# Nanobody design against Anabrus simplex fibroblast growth factor 1

The target was fibroblast growth factor 1 isoform X1 from Anabrus simplex.

Target sequence: MSTRSCVTVFVLLLSRLCIDRFEFTSGEWPQPVREGNPHFNRRLQLVSETGYYLTILPNGHVKGADEDSDPYTILDVLAAGVGKVKLRGVETGLYLAMDDRGILYGSDDHQDGSTVFIERPFAQYNTYESKEHRGWFVAIRKNGTAKPGPHTKLSQKSTKFLPVRGD

Starting nanobody (numbered sequentially, like the target): EVQLVESGGGLVQAGGSLRLSCAASGFTSSKYIRTWYRQAPGKEREWVAAIQSKGTAFYADSVKGRFTISRDNSKNTVYLQMNSLKPEDTAVYYCNVRLLGSRDGPPDYWGQGTQVTVSS

In silico complex, binder last:
Amino acid sequence: MSTRSCVTVFVLLLSRLCIDRFEFTSGEWPQPVREGNPHFNRRLQLVSETGYYLTILPNGHVKGADEDSDPYTILDVLAAGVGKVKLRGVETGLYLAMDDRGILYGSDDHQDGSTVFIERPFAQYNTYESKEHRGWFVAIRKNGTAKPGPHTKLSQKSTKFLPVRGD
Amino acid sequence: EVQLVESGGGLVQAGGSLRLSCAASGFTSSKYIRTWYRQAPGKEREWVAAIQSKGTAFYADSVKGRFTISRDNSKNTVYLQMNSLKPEDTAVYYCNVRLLGSRDGPPDYWGQGTQVTVSS
Repeated sequence: MSTRSCVTVFVLLLSRLCIDRFEFTSGEWPQPVREGNPHFNRRLQLVSETGYYLTILPNGHVKGADEDSDPYTILDVLAAGVGKVKLRGVETGLYLAMDDRGILYGSDDHQDGSTVFIERPFAQYNTYESKEHRGWFVAIRKNGTAKPGPHTKLSQKSTKFLPVRGD
Repeated sequence: EVQLVESGGGLVQAGGSLRLSCAASGFTSSKYIRTWYRQAPGKEREWVAAIQSKGTAFYADSVKGRFTISRDNSKNTVYLQMNSLKPEDTAVYYCNVRLLGSRDGPPDYWGQGTQVTVSS
């Protein structure tokens, strides 16, 4: 489940301001830190219209899994600017990335621009377009393999993902 | 140019142990994933254990608790300690490196494989 990010409800009453509760920065903790803002994290699975859960494996491969119980399908969706996200595999700590050939992989470098995707709604689905390679989308084929970016189009089922909460 | 050489395979009785080694050369990236795979006759190659560049290790369910992946960065070598071996662990074991951070994409490189045979 989420770190404490998903709210919440267990209130963080350590903060007197309890607002979204979170810090503020007050002077007592000048650390900025955060890898992924807890208040903006969304822990979920992404199910392609082709029927597979987007999966980042420990060996760095990205594919579709056909079972919702596979722990490598659970993702944190992290803010990376307006309309932009990073997708981190919760189990592996690897970030979804797309290389210059359009191949999806798991990256251990969350500061790499190849890990930024533009998230847009498309009917009940979302699409994830590479920020560095505009026009190339995250896609899982009907056989469960990742589709290289140059072969992707917004009209295809393979590029459409239904978010499913995994808490 | 990237070369991976496995060693340490052999014949062992069920319940026994083996330690595989994979020495790597020919790459300079500090961002990588090193993975042991295995392939039994008639089956697809499957990953067994992976270690990320920061040292975090992962295991397939079938070997969890029996196998341990580790590394020695000074020798650019990863190891697979295999304990409590069973006949179903019989396979050719391959090491792999996936280099991360390449602008040309994360290429995979494979060793030639080393046979592990577990007799009952």

All structures and binding effects described here were predicted by computation, and none was measured in the laboratory.

1. The first trial was F58M, in CDR2, where the binder's Phe58 packed against target Pro58 and Thr92. The variant outperformed the starting design in silico and became the parent. Met58 kept those contacts and also reached target Leu94, perhaps because methionine is more flexible. The pose shifted, and the binder's Lys31 moved its salt bridge from target Asp109 to Asp112.

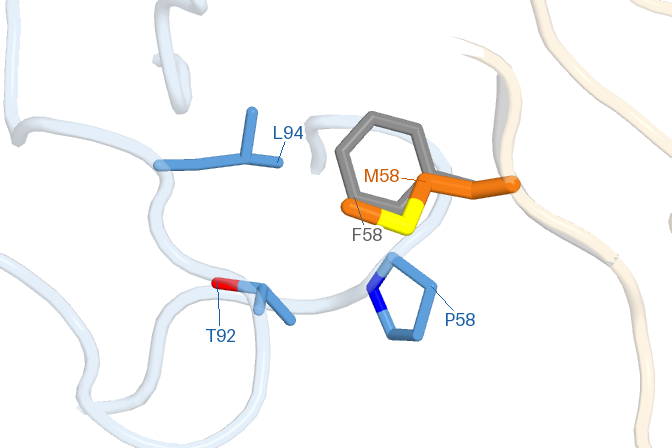
F58M beside target Pro58, Thr92 and Leu94, with the old side chain gray, the new one orange and target residues blue. Each close-up shows one of several predicted models, with close polar atoms joined by dashes; the text follows the consensus of the predictions, so the two can differ.

2. M58F+G101S+D108E restored the aromatic ring and altered CDR3, where the binder's Gly101 grazed target Asp100 and its Asp108 had no steady partner. The modelled interface deteriorated, and the parent was kept. Glu108 hydrogen-bonded to target His61, but Ser101 found no partner. The pose shifted, breaking the Lys31 salt bridge and Gln52's contacts with target Gly106 and Ser107, which may have outweighed the gain.

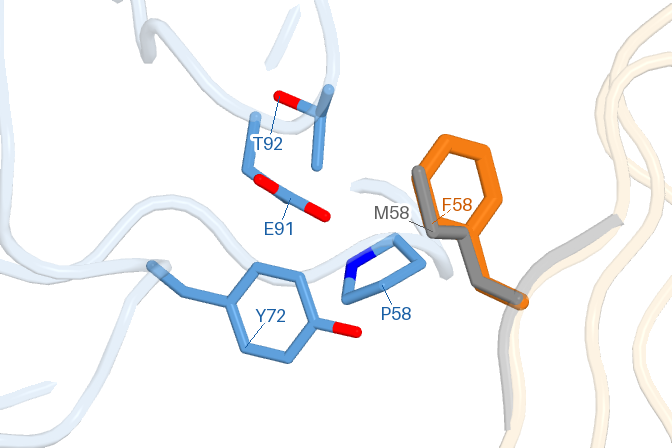
M58F with target Pro58, Tyr72, Glu91 and Thr92.

3. K54Y+R98F+R103L replaced basic residues. In CDR2, Lys54 formed a salt bridge with target Asp109, while in CDR3, Arg98 paired with target Asp99 and Arg103 lay against target Asp100. The variant underperformed badly in silico, with no reliable docking position. Removing so much positive charge opposite an acidic surface was a plausible cause, though no single substitution could be blamed.

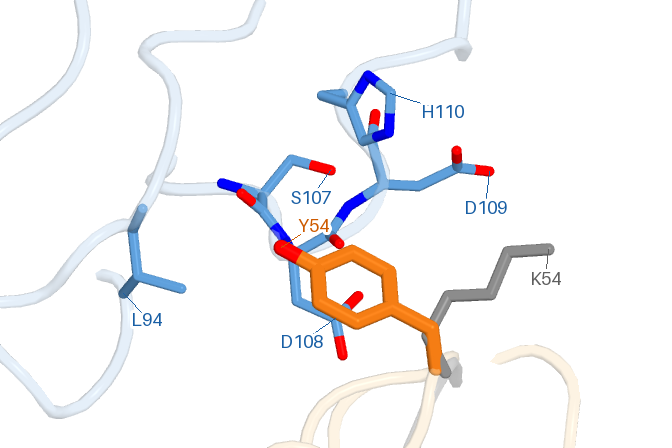
K54Y near target Ser107, Asp108 and Asp109.

4. K31S shortened the CDR1 lysine that formed a salt bridge with target Asp112. This was predicted to diminish binding sharply. Ser31 hydrogen-bonded to target Asp108 instead, the pose moved, and the binder's Gln52 lost its hold on target Gly106 and Ser107. The salt bridge may have steadied the particular pose adopted by this Met58 parent.

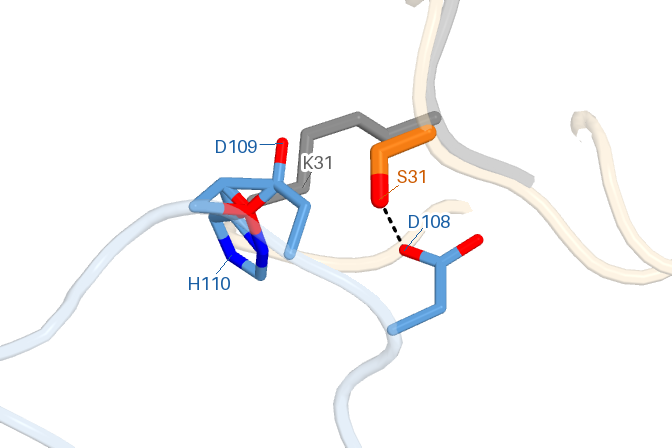
K31S with target Asp108, Asp109 and His110.

5. In I33W+G101F+S102D, the CDR1 residue Ile33 had lightly touched target Asn59, Gly60, Tyr105 and Gly106. Gly101 had grazed target Asp100, and Ser102 had made a backbone hydrogen bond to target Arg101. The modelled interface deteriorated severely, leaving the pose uncertain. The rings may have been too bulky, and the aspartate may have been repelled by nearby target acids.

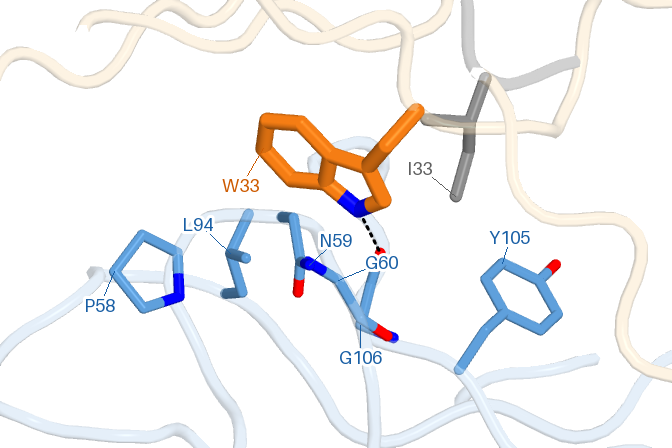
I33W among target Asn59, Gly60, Leu94, Tyr105 and Gly106.

6. K31G+Q52R+D104I altered all three CDRs. Lys31 paired with target Asp112, Gln52 hydrogen-bonded to the backbone of target Gly106 and Asp108, and Asp104 made a backbone hydrogen bond to target Arg101. In silico, the variant fell far below the parent and could not be placed with confidence. Losing Lys31 had already been costly in this parent, and arginine may have been too long for the space Gln52 occupied.

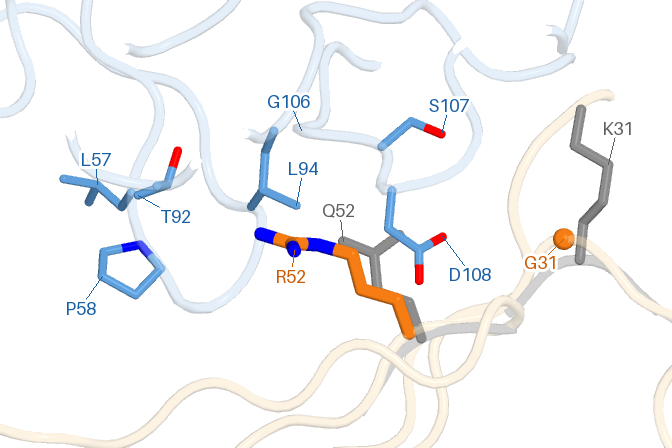
Q52R and K31G, with target Thr92, Leu94, Gly106, Ser107 and Asp108.

7. T56I+S102T+R103G changed Thr56 in CDR2, which hydrogen-bonded to target Asp108, along with the binder's Ser102 and Arg103, which bonded to target Arg101 and Asp100. A large drop in binding was predicted, and no dependable pose emerged. The missing threonine hydroxyl and a looser, less positive CDR3 were both possible causes.

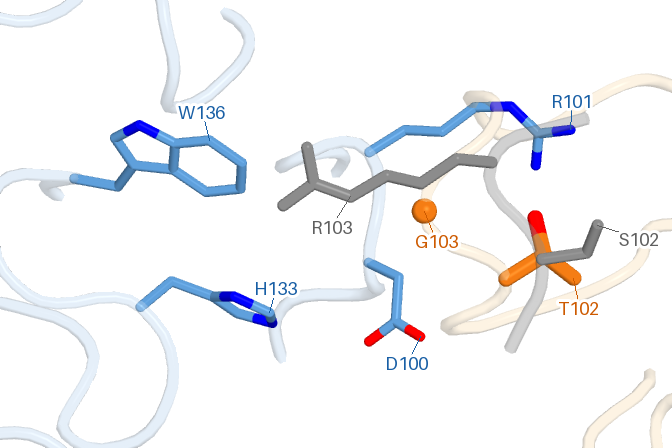
R103G and S102T near target Asp100 and Arg101.

8. K31S+M58F+P107R combined earlier substitutions with a new one in CDR3. Lys31 paired with target Asp112, Met58 packed against target Pro58, Thr92 and Leu94, and Pro107 rested on target Arg101 and Ile103. The modelled interface improved, and all three substitutions passed into the new parent. Ser31 hydrogen-bonded to target Asp108, Phe58 covered target Pro58, Glu91 and Thr92, and Arg107 had no steady contact. In the shifted pose, the binder's Ile33, Thr35 and Tyr37 gathered around target Asn59. Since K31S alone had fared badly, its effect seemed to depend on the accompanying substitutions.

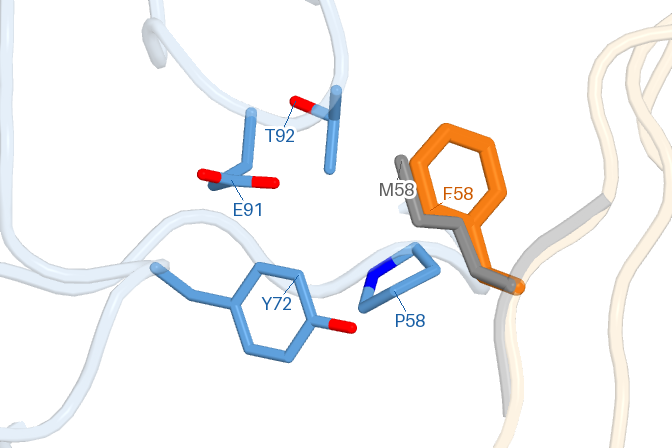
M58F beside target Pro58, Tyr72, Glu91 and Thr92.

9. Next came I33F+R98K+L100Y+R103N. Ile33 packed against target Asn59, and Arg98 now hydrogen-bonded to target Gly60 and His61. Leu100 lay on target Asp108, and Arg103 only brushed target Asp100. The variant underperformed by a wide margin in silico and had no well-defined pose. The new aromatic rings may have crowded the interface, although their effects were not isolated.

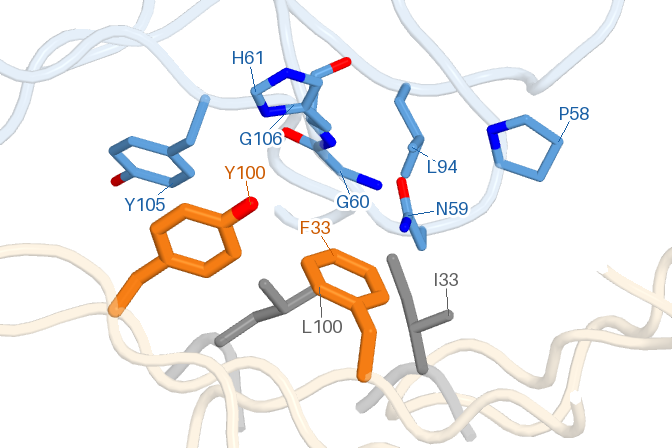
I33F and L100Y, with target Asn59, Gly60, His61, Leu94 and Tyr105.

10. Q52T+G105K+P106L changed Gln52, now hydrogen-bonded to the backbone of target Thr92, and a stretch of CDR3 where Gly105 skimmed target Asp99 and Tyr105, and Pro106 packed on that tyrosine. Predicted binding diminished greatly, and the docking became unreliable. Threonine was probably too short to replace the glutamine's bond, and replacing glycine may have distorted the loop.

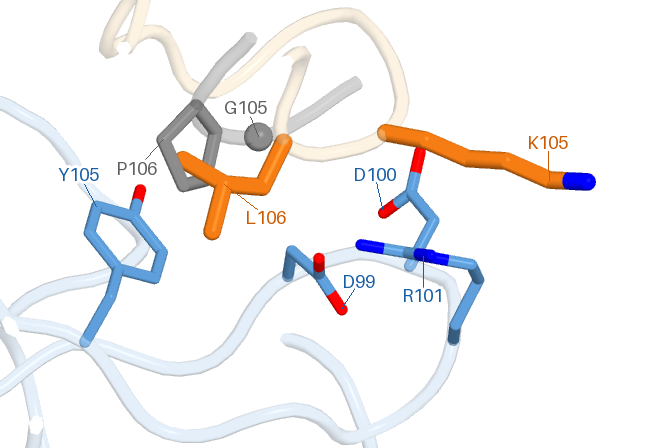
P106L and G105K beside target Asp99, Asp100, Arg101 and Tyr105.

11. Y32L+I33V+S53R involved Tyr32 in CDR1 and Ser53 in CDR2, both at the fringe of target Asp108, and Ile33, which packed against target Asn59. The modelled interface deteriorated markedly. Leu32 made no steady contact, but Val33 still met Asn59 and Arg53 gained a salt bridge with Asp108, so the contacts did not explain the loss.

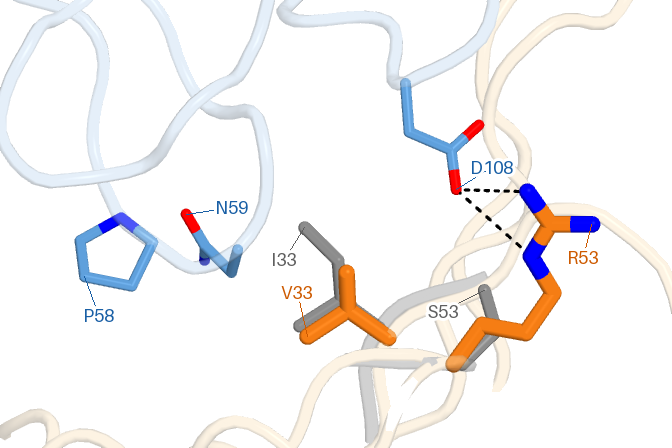
I33V and S53R, with target Pro58, Asn59 and Asp108.

12. R98L put a hydrophobic residue in place of the arginine that hydrogen-bonded to target His61 and the backbone of target Gly60. Predicted binding was essentially unchanged, and the parent stayed. Leu98 packed against Gly60, while the binder's Leu100 gained contact with target Tyr105 and its Pro106 with target Asp99 and Arg101. This closer fit apparently offset the lost hydrogen bonds.

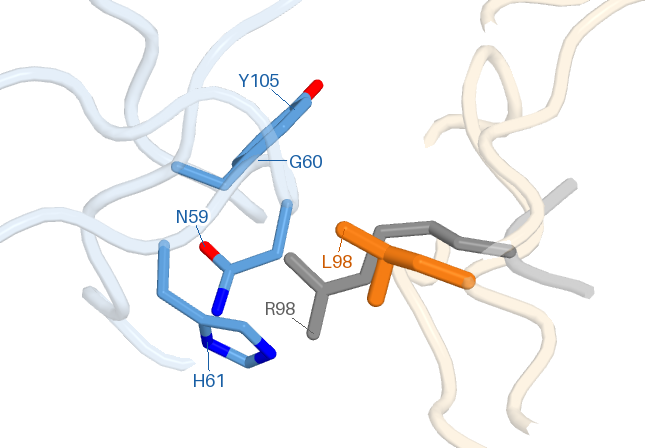
R98L with target Asn59, Gly60, His61 and Tyr105.

13. R98L+G101S+P106V+D108E was confined to CDR3. Arg98 bonded to target Gly60 and His61, Pro106 packed on target Tyr105, and the binder's Gly101 and Asp108 had no steady partners. The combination was predicted to boost binding and became the parent. Leu98 packed on Gly60, Glu108 took over hydrogen bonding to His61, and Ser101 lightly touched target Asp99 and Tyr105. Val106 packed on that same pair and made backbone hydrogen bonds to target Asp99 and Arg101, plausibly helped by the backbone NH that proline lacks. The binder's Ser102 also gained backbone bonds to target Asp100 and Tyr105. R98L alone had been neutral, so the gain probably needed one or more of the other substitutions.

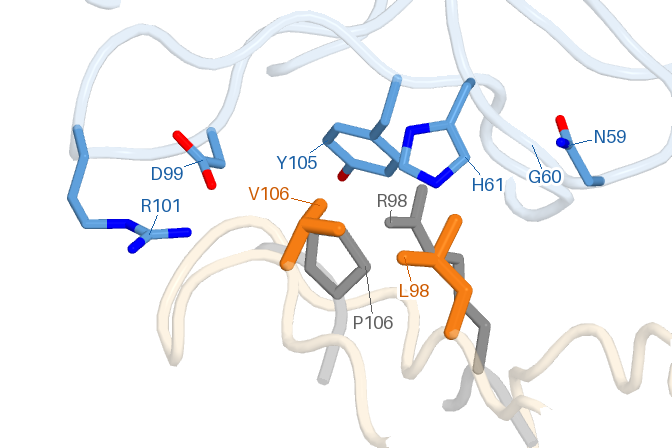
R98L and P106V, with target Gly60, His61, Asp99, Arg101 and Tyr105.

14. In S29L+F58N+L100G, Ser29 of CDR1 had no steady contact, Phe58 packed against target Pro58 and Thr92, and Leu100 against target Tyr105 and Asp108. The variant underperformed in silico and was dropped. Leu29 stayed clear of the target, Asn58 traded Thr92 for a hydrogen bond to the backbone of target Glu91, and Gly100 hardly reached Tyr105. Ser102 lost its backbone bonds too, suggesting that Leu100 helped seat the loop.

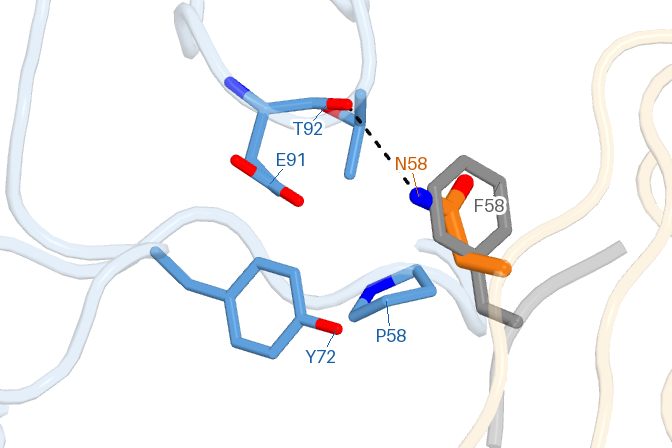
F58N with target Pro58, Tyr72, Glu91 and Thr92.

15. S53K+L98N+S102Q+R103K changed Leu98, which sat on target Gly60, and Ser102, which bonded to target Asp100, Tyr105 and Asp112. Ser53 and Arg103 only grazed target Asp108 and Asp100, respectively. Binding was predicted to diminish steeply. Gln102 kept the serine's bonds, Asn98 bonded to the backbone of target Asn59, and neither lysine formed a salt bridge. Packing was lost between the binder's Ile33, Thr35 and Leu100 and target Leu94, Asn59 and Tyr105, which may have mattered more than the added polar contacts.

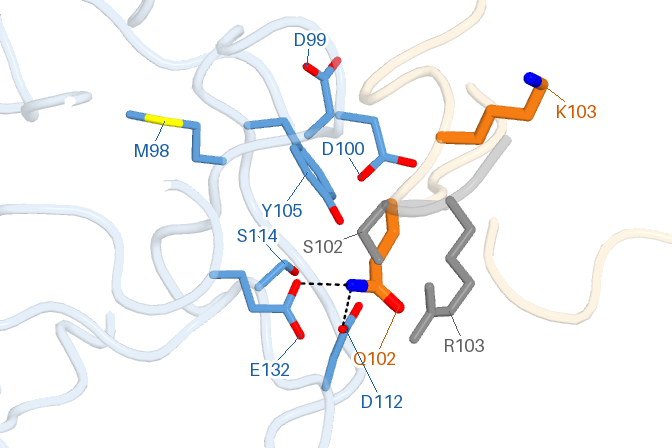
S102Q and R103K near target Asp99, Asp100, Tyr105, Asp112 and Ser114.

16. Y32F+L98I+S102D+G105D again changed Leu98, on target Gly60, and the hydrogen-bonding Ser102. Tyr32 brushed target Asp108, and Gly105 brushed target Asp99 and Arg101. The variant did far worse than the parent in silico. Phe32 remained peripheral, Ile98 no longer packed on Gly60, and Asp102 lost all steady contact. Asp105 formed a salt bridge with Arg101 but lay close to Asp99. Extra negative charge probably suited this largely acidic patch poorly.

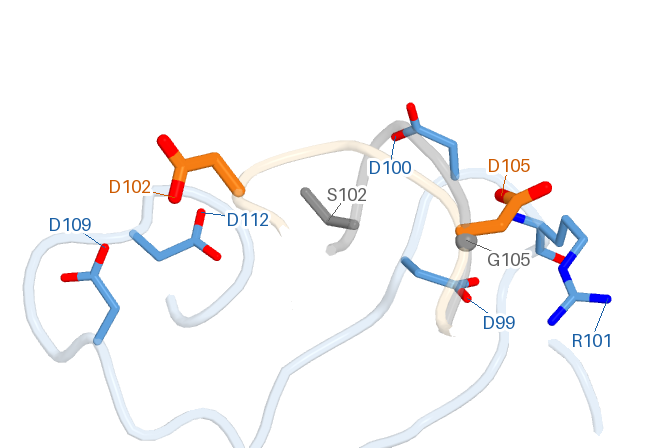
S102D and G105D, with target Asp99, Asp100, Arg101 and Asp112.

17. K54R+L98F+S101G+V106G changed Lys54, now without a steady partner, Leu98 on target Gly60, and Ser101 and Val106, which touched target Asp99 and Tyr105. The modelled interface deteriorated. Arg54 grazed target Thr92, Phe98 spread onto target His61 and Tyr105, and the binder's Arg107 gained salt bridges with target Asp99 and Asp100. However, Gly106 kept only the backbone bond to target Arg101, and Leu100 and Ser102 lost contacts. The glycines may have left CDR3 too flexible.

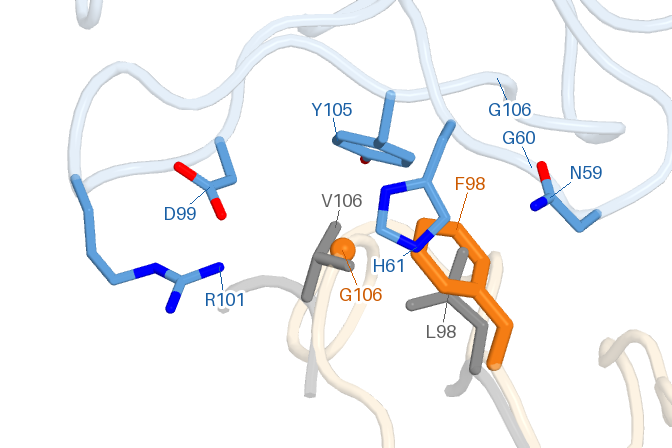
L98F and V106G, with target Gly60, His61, Asp99, Arg101 and Tyr105.

The best design came from trial 13 and carried K31S+R98L+G101S+P106V+P107R+D108E relative to the start. It far outperformed the starting nanobody in silico, and its interface was predicted with confidence.

Final sequence: EVQLVESGGGLVQAGGSLRLSCAASGFTSSSYIRTWYRQAPGKEREWVAAIQSKGTAFYADSVKGRFTISRDNSKNTVYLQMNSLKPEDTAVYYCNVLLLSSRDGVREYWGQGTQVTVSS

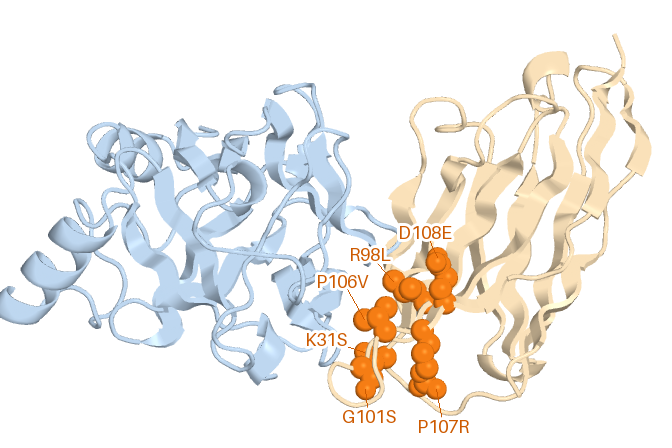
The final complex, with the target pale blue, the binder pale orange and side chains that differ from the start shown as orange spheres.

The predictions favored a close fit around the target loop bearing Pro58 and Asn59. The binder's Trp47, Ala50 and Phe58 packed on the proline, while Ile33, Thr35 and the hydrogen-bonding Tyr37 surrounded the asparagine. Position 58 suited a large hydrophobic side chain, with methionine or phenylalanine preferred according to context. Polar binder residues completed this side, with Gln52 bonding to the backbone of target Thr92 and Ser31 to target Asp108.

In CDR3, the models favored aliphatic side chains, with Leu98 on target Gly60 and Leu100 and Val106 on target Tyr105. They also favored backbone hydrogen bonds from Ser102 and Val106 to the target's Asp99 to Arg101 segment, a small hydroxyl at 102 for target Asp112, and a glutamate at 108 long enough to reach target His61.

The predictions argued against aromatic bulk at binder position 33, aspartate at 102, replacing Gln52 or Gly105, and trimming Leu100 or Val106 to glycine, although all of these were tested only alongside other substitutions. New salt bridges did not make up for lost packing or backbone bonds in the models.